# Mutating a minibinder against 4-oxalocrotonate tautomerase

The target was 4-oxalocrotonate tautomerase from an unclassified Rhodanobacter.

Target sequence: MPLTLTLTEGVLPKGTEKATFSRLSDCMLKWHGQSENLDLKRNIVGSIHVVPKDHTFSGSMEGPVVFIEWKVPGFAFATREIQQGYIEEATDIVHEASKGKQPKDRIWVNVVHAVDGAWGIAGHALTNAQLTSGAPAA

Starting binder sequence: SKKNLSPEERKKIQEEVVEAFMKKNGVKKKKDFSPKEKKEIYEAIKKAFGPGVNPIYLSYAMMYLFP

Backbone model:
């Protein structure tokens, strides 16, 4: 399940982006009640994108931004409680990591559900029914 | 090679393991399991599926089984 952390250069203290990514990842497992499942943790993959200050924009002006994006199957983030709790806590994690310098209204958290049948891994297009039945590897 | 379990047989095993843990631990609803209990249930399902189970795929099912 890809987690992408995109942020303007200087929003986080240098060398703290990896720790912030790990907190965002563990927070997702916590909200799903899966903090003890290391096999599910291994399915969290992603990247950190530190963008030059002149390549991030707000209202067509250069400005510091943070984007937290999840790509997950349709049965992840499935309840309002999980959606609201994760988005609030993920925003707080980044705000605190920025030492309060990045405003919360400049931190976006988006969850993108893959279309059913389009969960691509190992060259297989998996359905929600295949994933939820614990489908074996091909 | 993979164990030849149908999708129905796999779902039945998951339900049977969850029901057994609900009875053993006195839990009335799936959501009331602790993270440690959910891990124990996951390991029991993995064992019941036997050789050829892919933990990567089975771990996704835990987010569905425990929404």
């Amino acid at each position: 399940m890809p987690l992408t952390l995109t942020l303007t250069e200087g929003v986080l203290p240098k060398g703290t982006e990896k720790a912030t990514f790990s907190r965002l990842s563990d927070c997702m497992l916590k909200w799903h009640g899966q903090s003890e499942n290391l096999d599910l943790k291994r399915n969290i993959v992603g990247s950190i994108h530190v963008v030059p200050k002149d390549h991030t924009f707000s209202g067509s002006m250069e400005g510091p931004v943070v984007f937290i994006e999840w790509k997950v199957p349709g049965f992840a983030f499935a309840t309002r409680e999980i959606q609201q709790g994760y988005i609030e806590e993920a925003t707080d994690i980044v705000h605190e990591a920025s030492k309060g310098k990045q405003p919360k209204d400049r931190i976006w958290v988006n969850v993108v559900h893959a279309v059913d049948g389009a969960w691509g891994i190992a060259g297989h297009a998996l359905t929600n029914a295949q994933l939820t039945s614990g489908a074996p590897a091909a | 090679s993979k164990k030849n379990l149908s999708p129905e047989e796999r779902k039945k095993i998951q339900e049977e393991v969850v029901e057994a843990f609900m009875k053993k631990n006195g839990v009335k609803k799936k959501k009331d399991f602790s993270p440690k209990e959910k891990k124990e249930i996951y390991e029991a399902i993995k064992k019941a599926f036997g050789p050829g189970v892919n933990p990567i795929y089975l771990s996704y099912a835990m987010m569905y089984l425990f929404p």

Every structure and binding outcome described here was predicted by computation rather than measured.

## M to A at position 62, M to K at 63, F to A at 66

This candidate was predicted to bind far more weakly than the starting design, the current lead. It could not be placed reliably on the target. In helix 3 of the binder, M62 and the nearby loop residue F66 had only grazed the target, but M63 had nestled among target M1, H32, L40, F75 and A76. Burying a charge in that largely nonpolar pocket was probably costly.

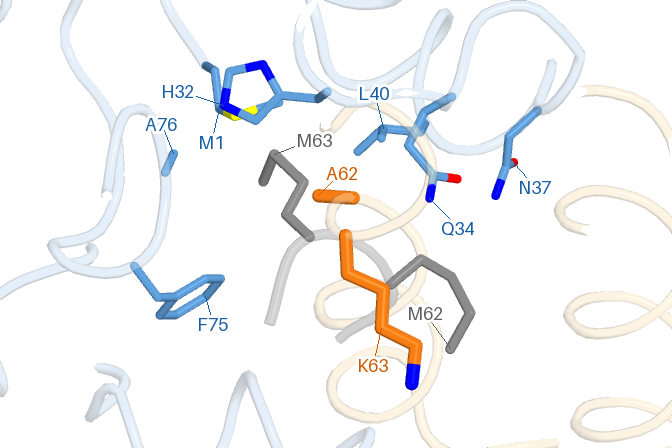
Mutations at 63 (M to K) and 62 (M to A), overlaid on the earlier pose near target M1, H32, L40 and F75, with old side chains gray, new ones orange and target residues blue. In every panel, a dashed line is a polar contact in that particular model; the text follows the consensus of the predictions, so the two can differ.

## P to L at position 55, Y to F at 57, S to R at 59

The predicted result of these helix 3 mutations was a large loss of binding. L55 gave up proline's contact with target D39, while F57 still lay against target L126 and A135 to A137. R59 lost serine's hydrogen bond to target N43 and brought a positive charge near target R42, suggesting repulsion.

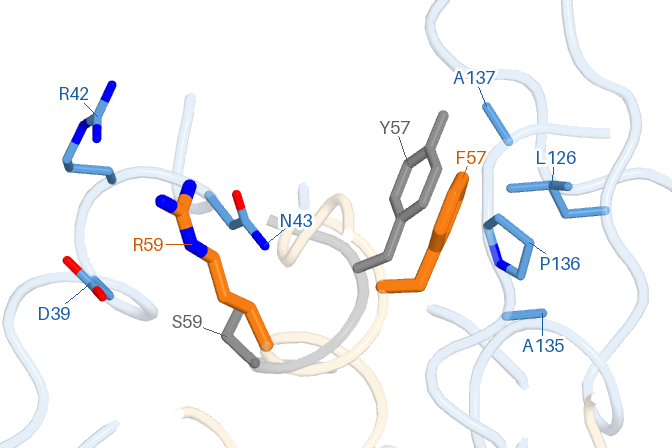
Mutations at 57 (Y to F) and 59 (S to R), with target D39, R42, N43 and L126.

## K to F at position 39, Y to L at 42, Y to I at 57

This candidate showed reduced binding in the prediction. In helix 2, F39 touched target E36 as lysine had, but L42 could not reproduce tyrosine's hydrogen bond to target D39. I57 reached only target G134 and P136, leaving I121 and L126. Both aliphatic replacements seemed too short for the tyrosines' roles.

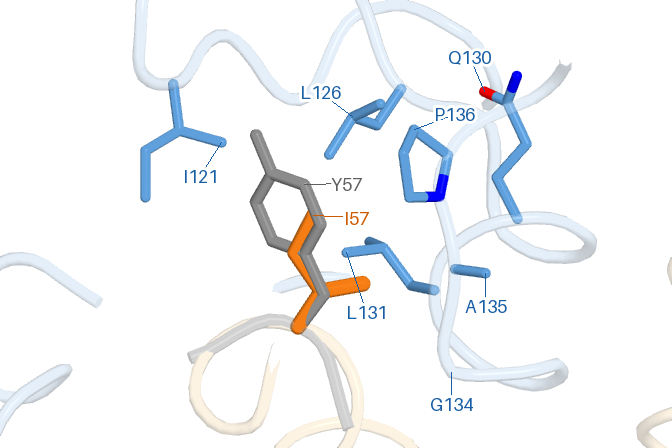
Y to I at position 57, with target I121, L126, G134 and P136.

## Y to R at position 42, F to A at 49

Introducing this pair sharply lowered predicted affinity. Arginine might have suited the acidic target D39, yet R42 touched only target N37, and tyrosine's hydrogen bond was gone. F49 had been marginal to the interface, though it may have supported the binder's fold. Hydrogen bonds from binder Q14 to target T132 and from the binder's I56 backbone to target N43 also vanished.

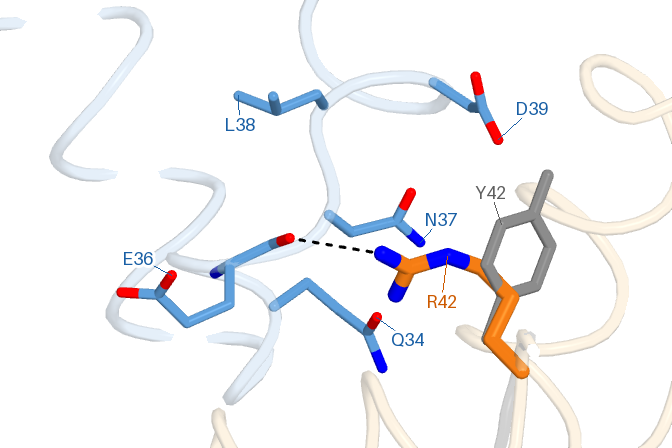
Y to R at position 42, with target N37 and D39.

## Y to H at position 42, S to L at 59

These mutations greatly weakened modelled binding. H42 hydrogen-bonded to target N37 but no longer reached D39. L59 kept serine's neighbors without being able to hydrogen-bond to target N43, which also lost its contacts with the binder's I56 backbone and Y60. The bulkier leucine may have pushed helix 3 out of place.

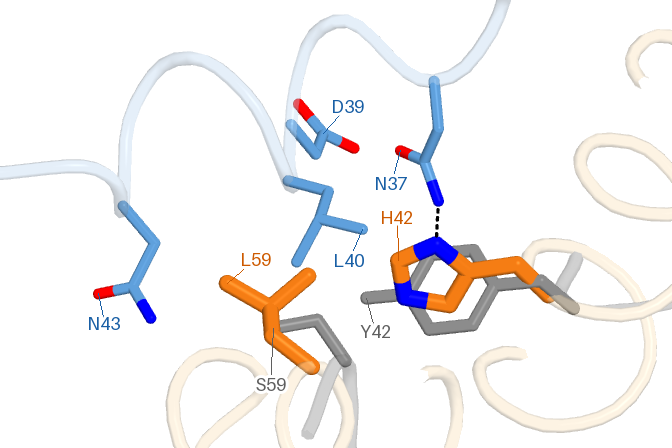
Mutations at 59 (S to L) and 42 (Y to H), with target N37, D39, L40 and N43.

## R to E at position 10, M to G at 62, Y to F at 64

This candidate behaved as a severely compromised binder in the model, with no dependable pose. R10, in helix 1, had hydrogen-bonded to the backbone of target S133, and Y64 had rested on target F75 and T132. Glutamate cannot donate that bond, and glycine tends to destabilize helices, so the lost hydroxyl at 64 need not have been the cause.

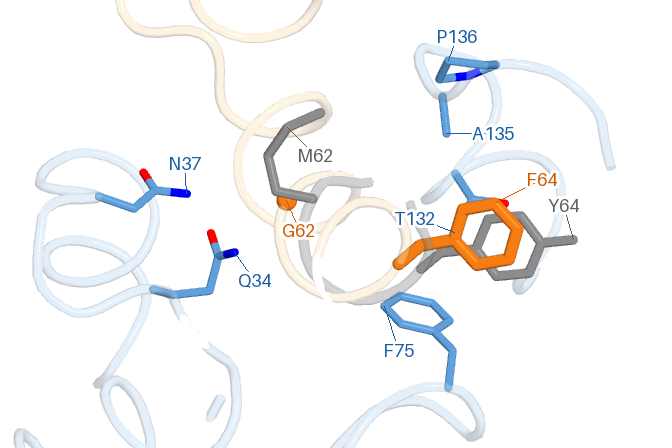
Mutations at 64 (Y to F) and 62 (M to G), with target Q34, N37, F75 and T132.

## K to Y at position 2, S to Y at 59, Y to Q at 60

The expected result was a steep loss of binding, and no convincing complex emerged. K2 had made no lasting target contact. Y60, however, had sat among target M1, N43, P73, F75, W119 and L131, hydrogen-bonding to W119. Glutamine probably could not fill that space, while tyrosine at 59 may have overfilled the site occupied by serine.

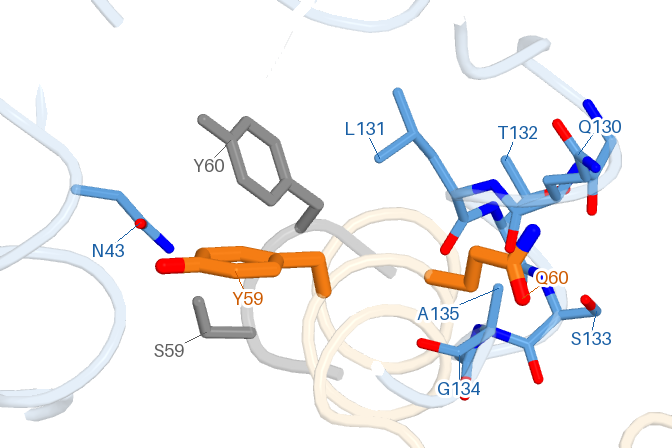
Mutations at 60 (Y to Q) and 59 (S to Y), overlaid on the earlier pose with target N43 and A129 to A135.

## K to N at position 11, M to W at 63, Y to L at 64

This candidate showed greatly reduced predicted binding, and its placement was uncertain. K11 had leaned on target S133. Tryptophan may have been too large for the M63 pocket, and leucine removed the ring lying against target F75, but their effects could not be separated.

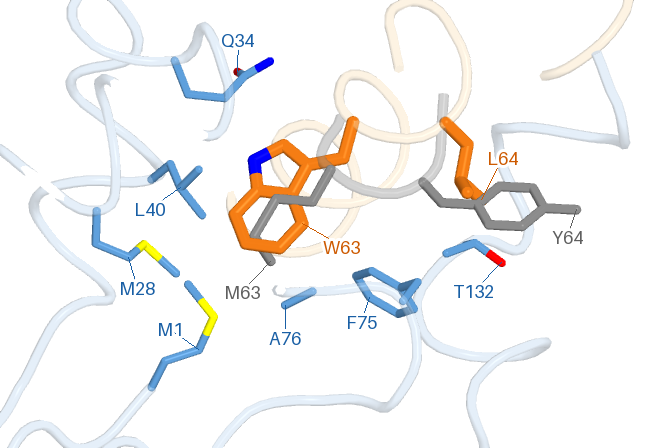
Mutations at 63 (M to W) and 64 (Y to L), with target M1, M28, L40, F75 and T132.

## Y to L at position 42, K to Q at 46

Introducing these helix 2 mutations lowered computed affinity substantially. Y42 had hydrogen-bonded to target D39, and K46 had formed a salt bridge with it. L42 merely brushed target N37, and neutral Q46 scarcely reached D39. Leaving that carboxylate without these partners was the likely cost.

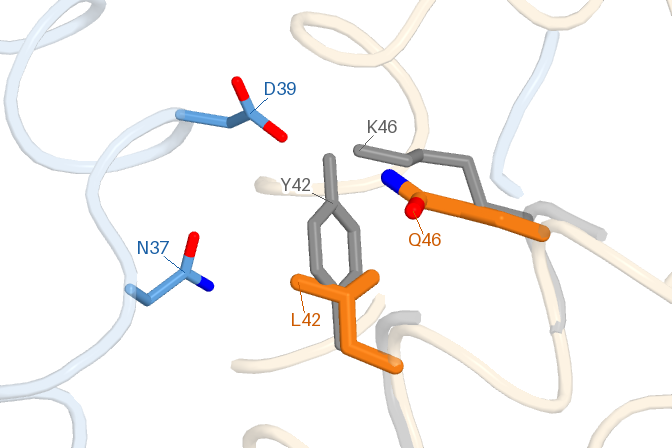
Mutations at 42 (Y to L) and 46 (K to Q), with target N37 and D39.

## F to N at position 49, M to T at 62, Y to I at 64

These mutations weakened predicted binding. T62 gained hydrogen bonds to target Q34, I64 still touched target F75 and T132, and N49 gave up only glancing contacts. The contacts therefore did not explain the decline, although β-branched threonine and isoleucine may have suited helix 3 poorly.

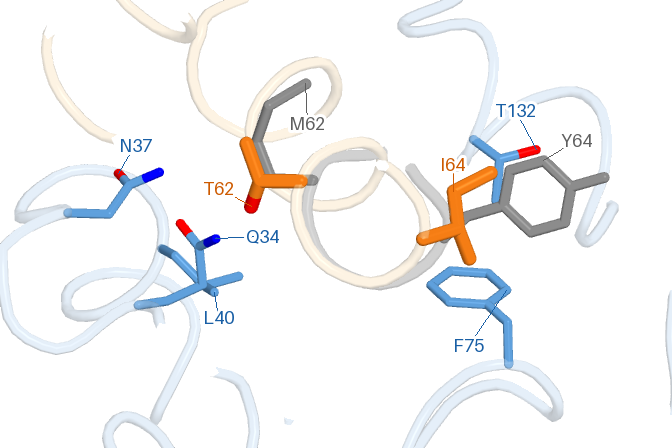
Mutations at 64 (Y to I) and 62 (M to T), with target Q34, F75 and T132.

## P to S at position 35, K to R at 38, M to F at 63

In the model, this candidate behaved about like the current lead and was not kept. From helix 2, binder S35 hydrogen-bonded to the backbone of target S35 and E36, and binder R38 to that of target H32. F63 retained methionine's partners and also reached target M28. The pocket apparently accepted a phenyl ring, but the added contacts brought no net gain.

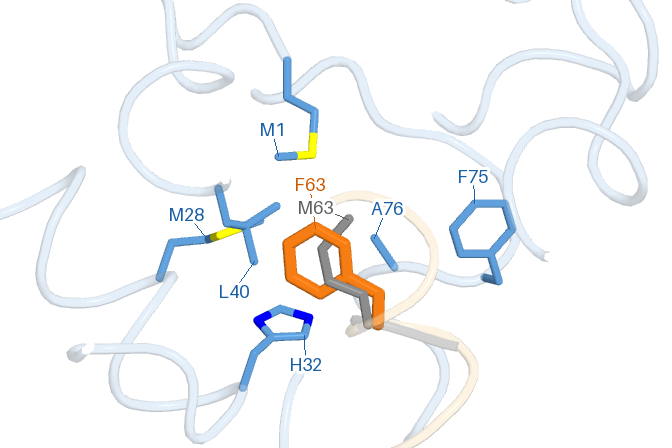
M to F at position 63, with target M1, M28, H32, L40, F75 and A76.

## Y to E at position 42, Y to L at 57, A to I at 61

The predicted result was a major loss of binding, without a trustworthy pose. E42 would have set a negative charge beside target D39, and L57 removed the ring spread over target I121, L126 and A135 to A137. A61 had sat against target T132, where isoleucine may not have fitted.

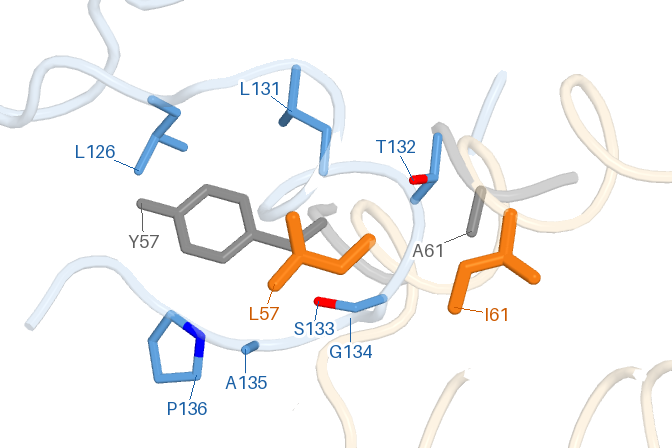
Mutations at 57 (Y to L) and 61 (A to I), with target L126 and L131 to P136.

## K to N at position 39, I to R at 56

This candidate showed improved predicted binding and became the current lead. Binder N39 still touched target E36. R56, in helix 3, preserved the backbone hydrogen bond to target N43, while its packing shifted from N43 to target I121. Arginine's long hydrocarbon stem may have covered that nonpolar residue usefully, though neither mutation was tested alone.

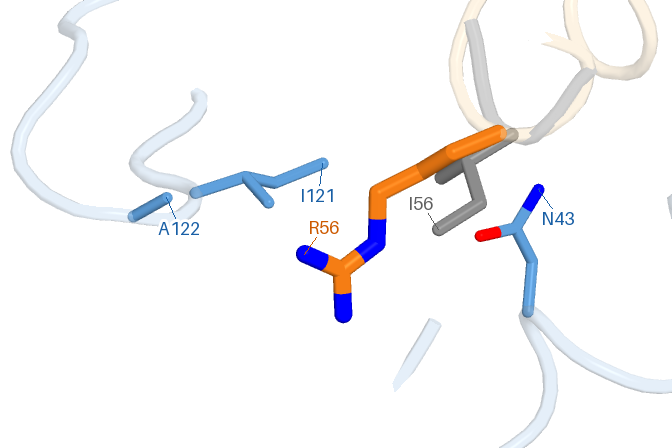
I to R at position 56, with target N43, I121 and A122.

## K to I at position 11, K to E at 46, Y to H at 57

Introducing these mutations cut modelled affinity far below that of the current lead. I11 still touched target S133, but E46 turned the salt bridge with target D39 into a meeting of like charges. H57 hydrogen-bonded to the backbone of target A135 yet lost tyrosine's broad packing. Repulsion and lost nonpolar contact probably both contributed.

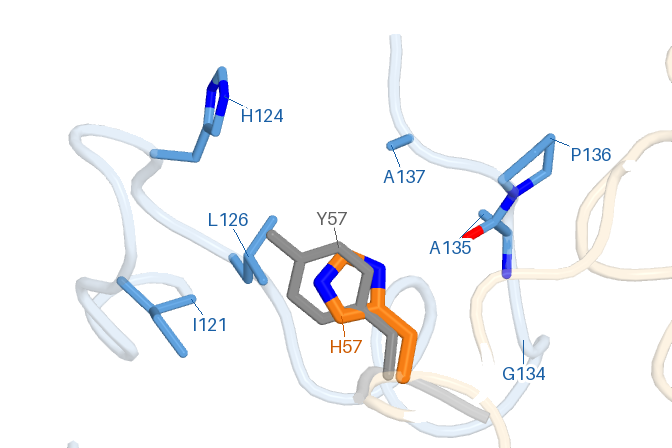
Y to H at position 57, with target I121, L126, A135 and P136.

## P to N at position 7, K to R at 11, P to Q at 67

These mutations strengthened predicted binding, and the candidate became the current lead, retaining N39 and R56. Both prolines had hardly met the target. In helix 1, the backbone of N7 now hydrogen-bonded to target S133. R11, replacing a lysine that had only leaned on S133, bonded to it and to the backbone of target A129.

At the binder's C terminus, Q67 bonded to the backbone of target F75, and the backbone of binder M62 gained a bond to target Q34. These polar contacts plausibly secured the interface edges, but no single mutation could be credited.

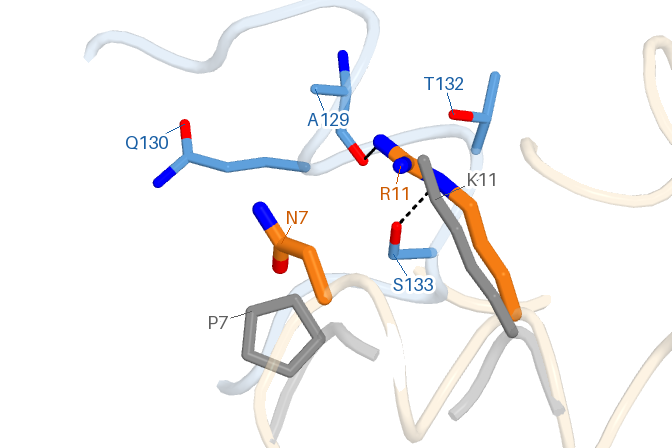
Mutations at 11 (K to R) and 7 (P to N), with target A129, Q130, T132 and S133.

## K to F at position 38, Y to R at 57, Y to V at 64

This candidate was modelled as a much poorer binder than the current lead and had no reliable pose. K38 had touched target G33. Losing both tyrosines probably mattered more: R57 put a charge by nonpolar target L126 and P136, and V64 offered little surface to target F75.

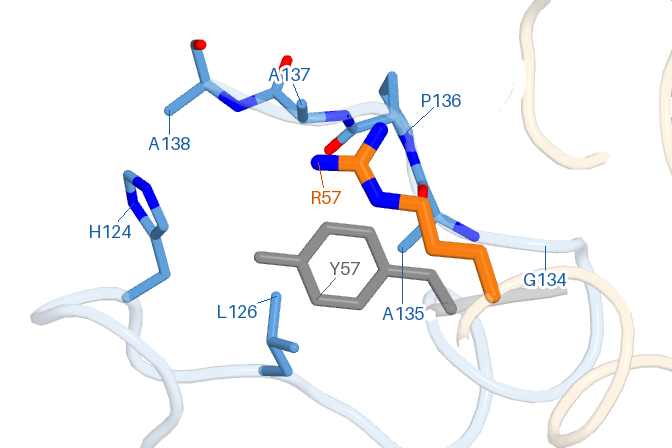
Y to R at position 57, overlaid on the earlier pose with target L126 and G134 to A138.

## K to R at position 31, M to L at 63

Predicted binding was essentially unchanged, so the current lead stayed. Position 31, in a loop, made no persistent target contact with either residue. L63 kept target M1, H32, L40 and F75 but lost A76, and binder Y60 slipped off target F75. Leucine appeared to be an adequate nonpolar filler.

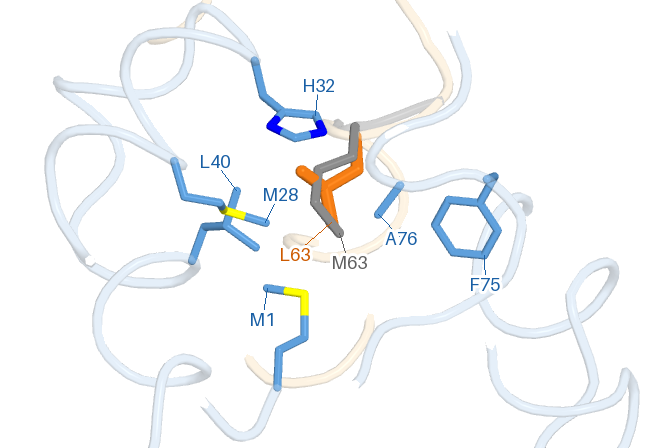
M to L at position 63, with target M1, H32, L40, F75 and A76.

## What the target wants from a binder

The best design combined P to N at position 7, K to R at 11, K to N at 39, I to R at 56 and P to Q at 67. It was predicted to bind far better than the starting design, with a confidently modelled interface.

Final binder sequence: SKKNLSNEERRKIQEEVVEAFMKKNGVKKKKDFSPKEKNEIYEAIKKAFGPGVNPRYLSYAMMYLFQ

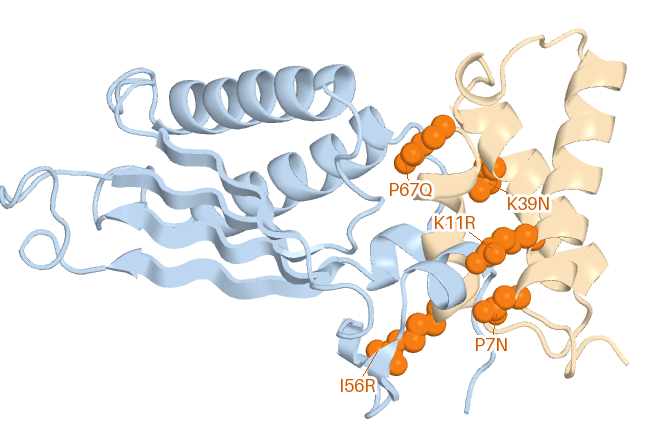
The final complex, with the target pale blue, the binder pale orange and side chains that differ from the start as orange spheres.

Because mutations always came in groups, preferences at single positions remained inferences. The predictions favored a core on binder helix 3, with tyrosines at 57, 60 and 64 covering nonpolar target surface around L126, P136, W119 and F75. They favored small residues at 59 and 61, with S59 bonding to target N43. Position 63 accepted methionine, leucine or phenylalanine in the pocket by target M1, L40 and F75.

Around that core, the predictions favored Y42 and K46 as partners for target D39, and R56 reaching target I121. At the edges, they favored hydrogen bonding from N7, R11 and Q14 to target A129, T132 and S133, and from Q67 to the backbone of target F75.

They disfavored replacing the interface tyrosines, adding acidic residues beside target D39, enlarging 59 or 61, and putting lysine or tryptophan at 63. New hydrogen bonds did not rescue candidates that also gave up one of those tyrosines.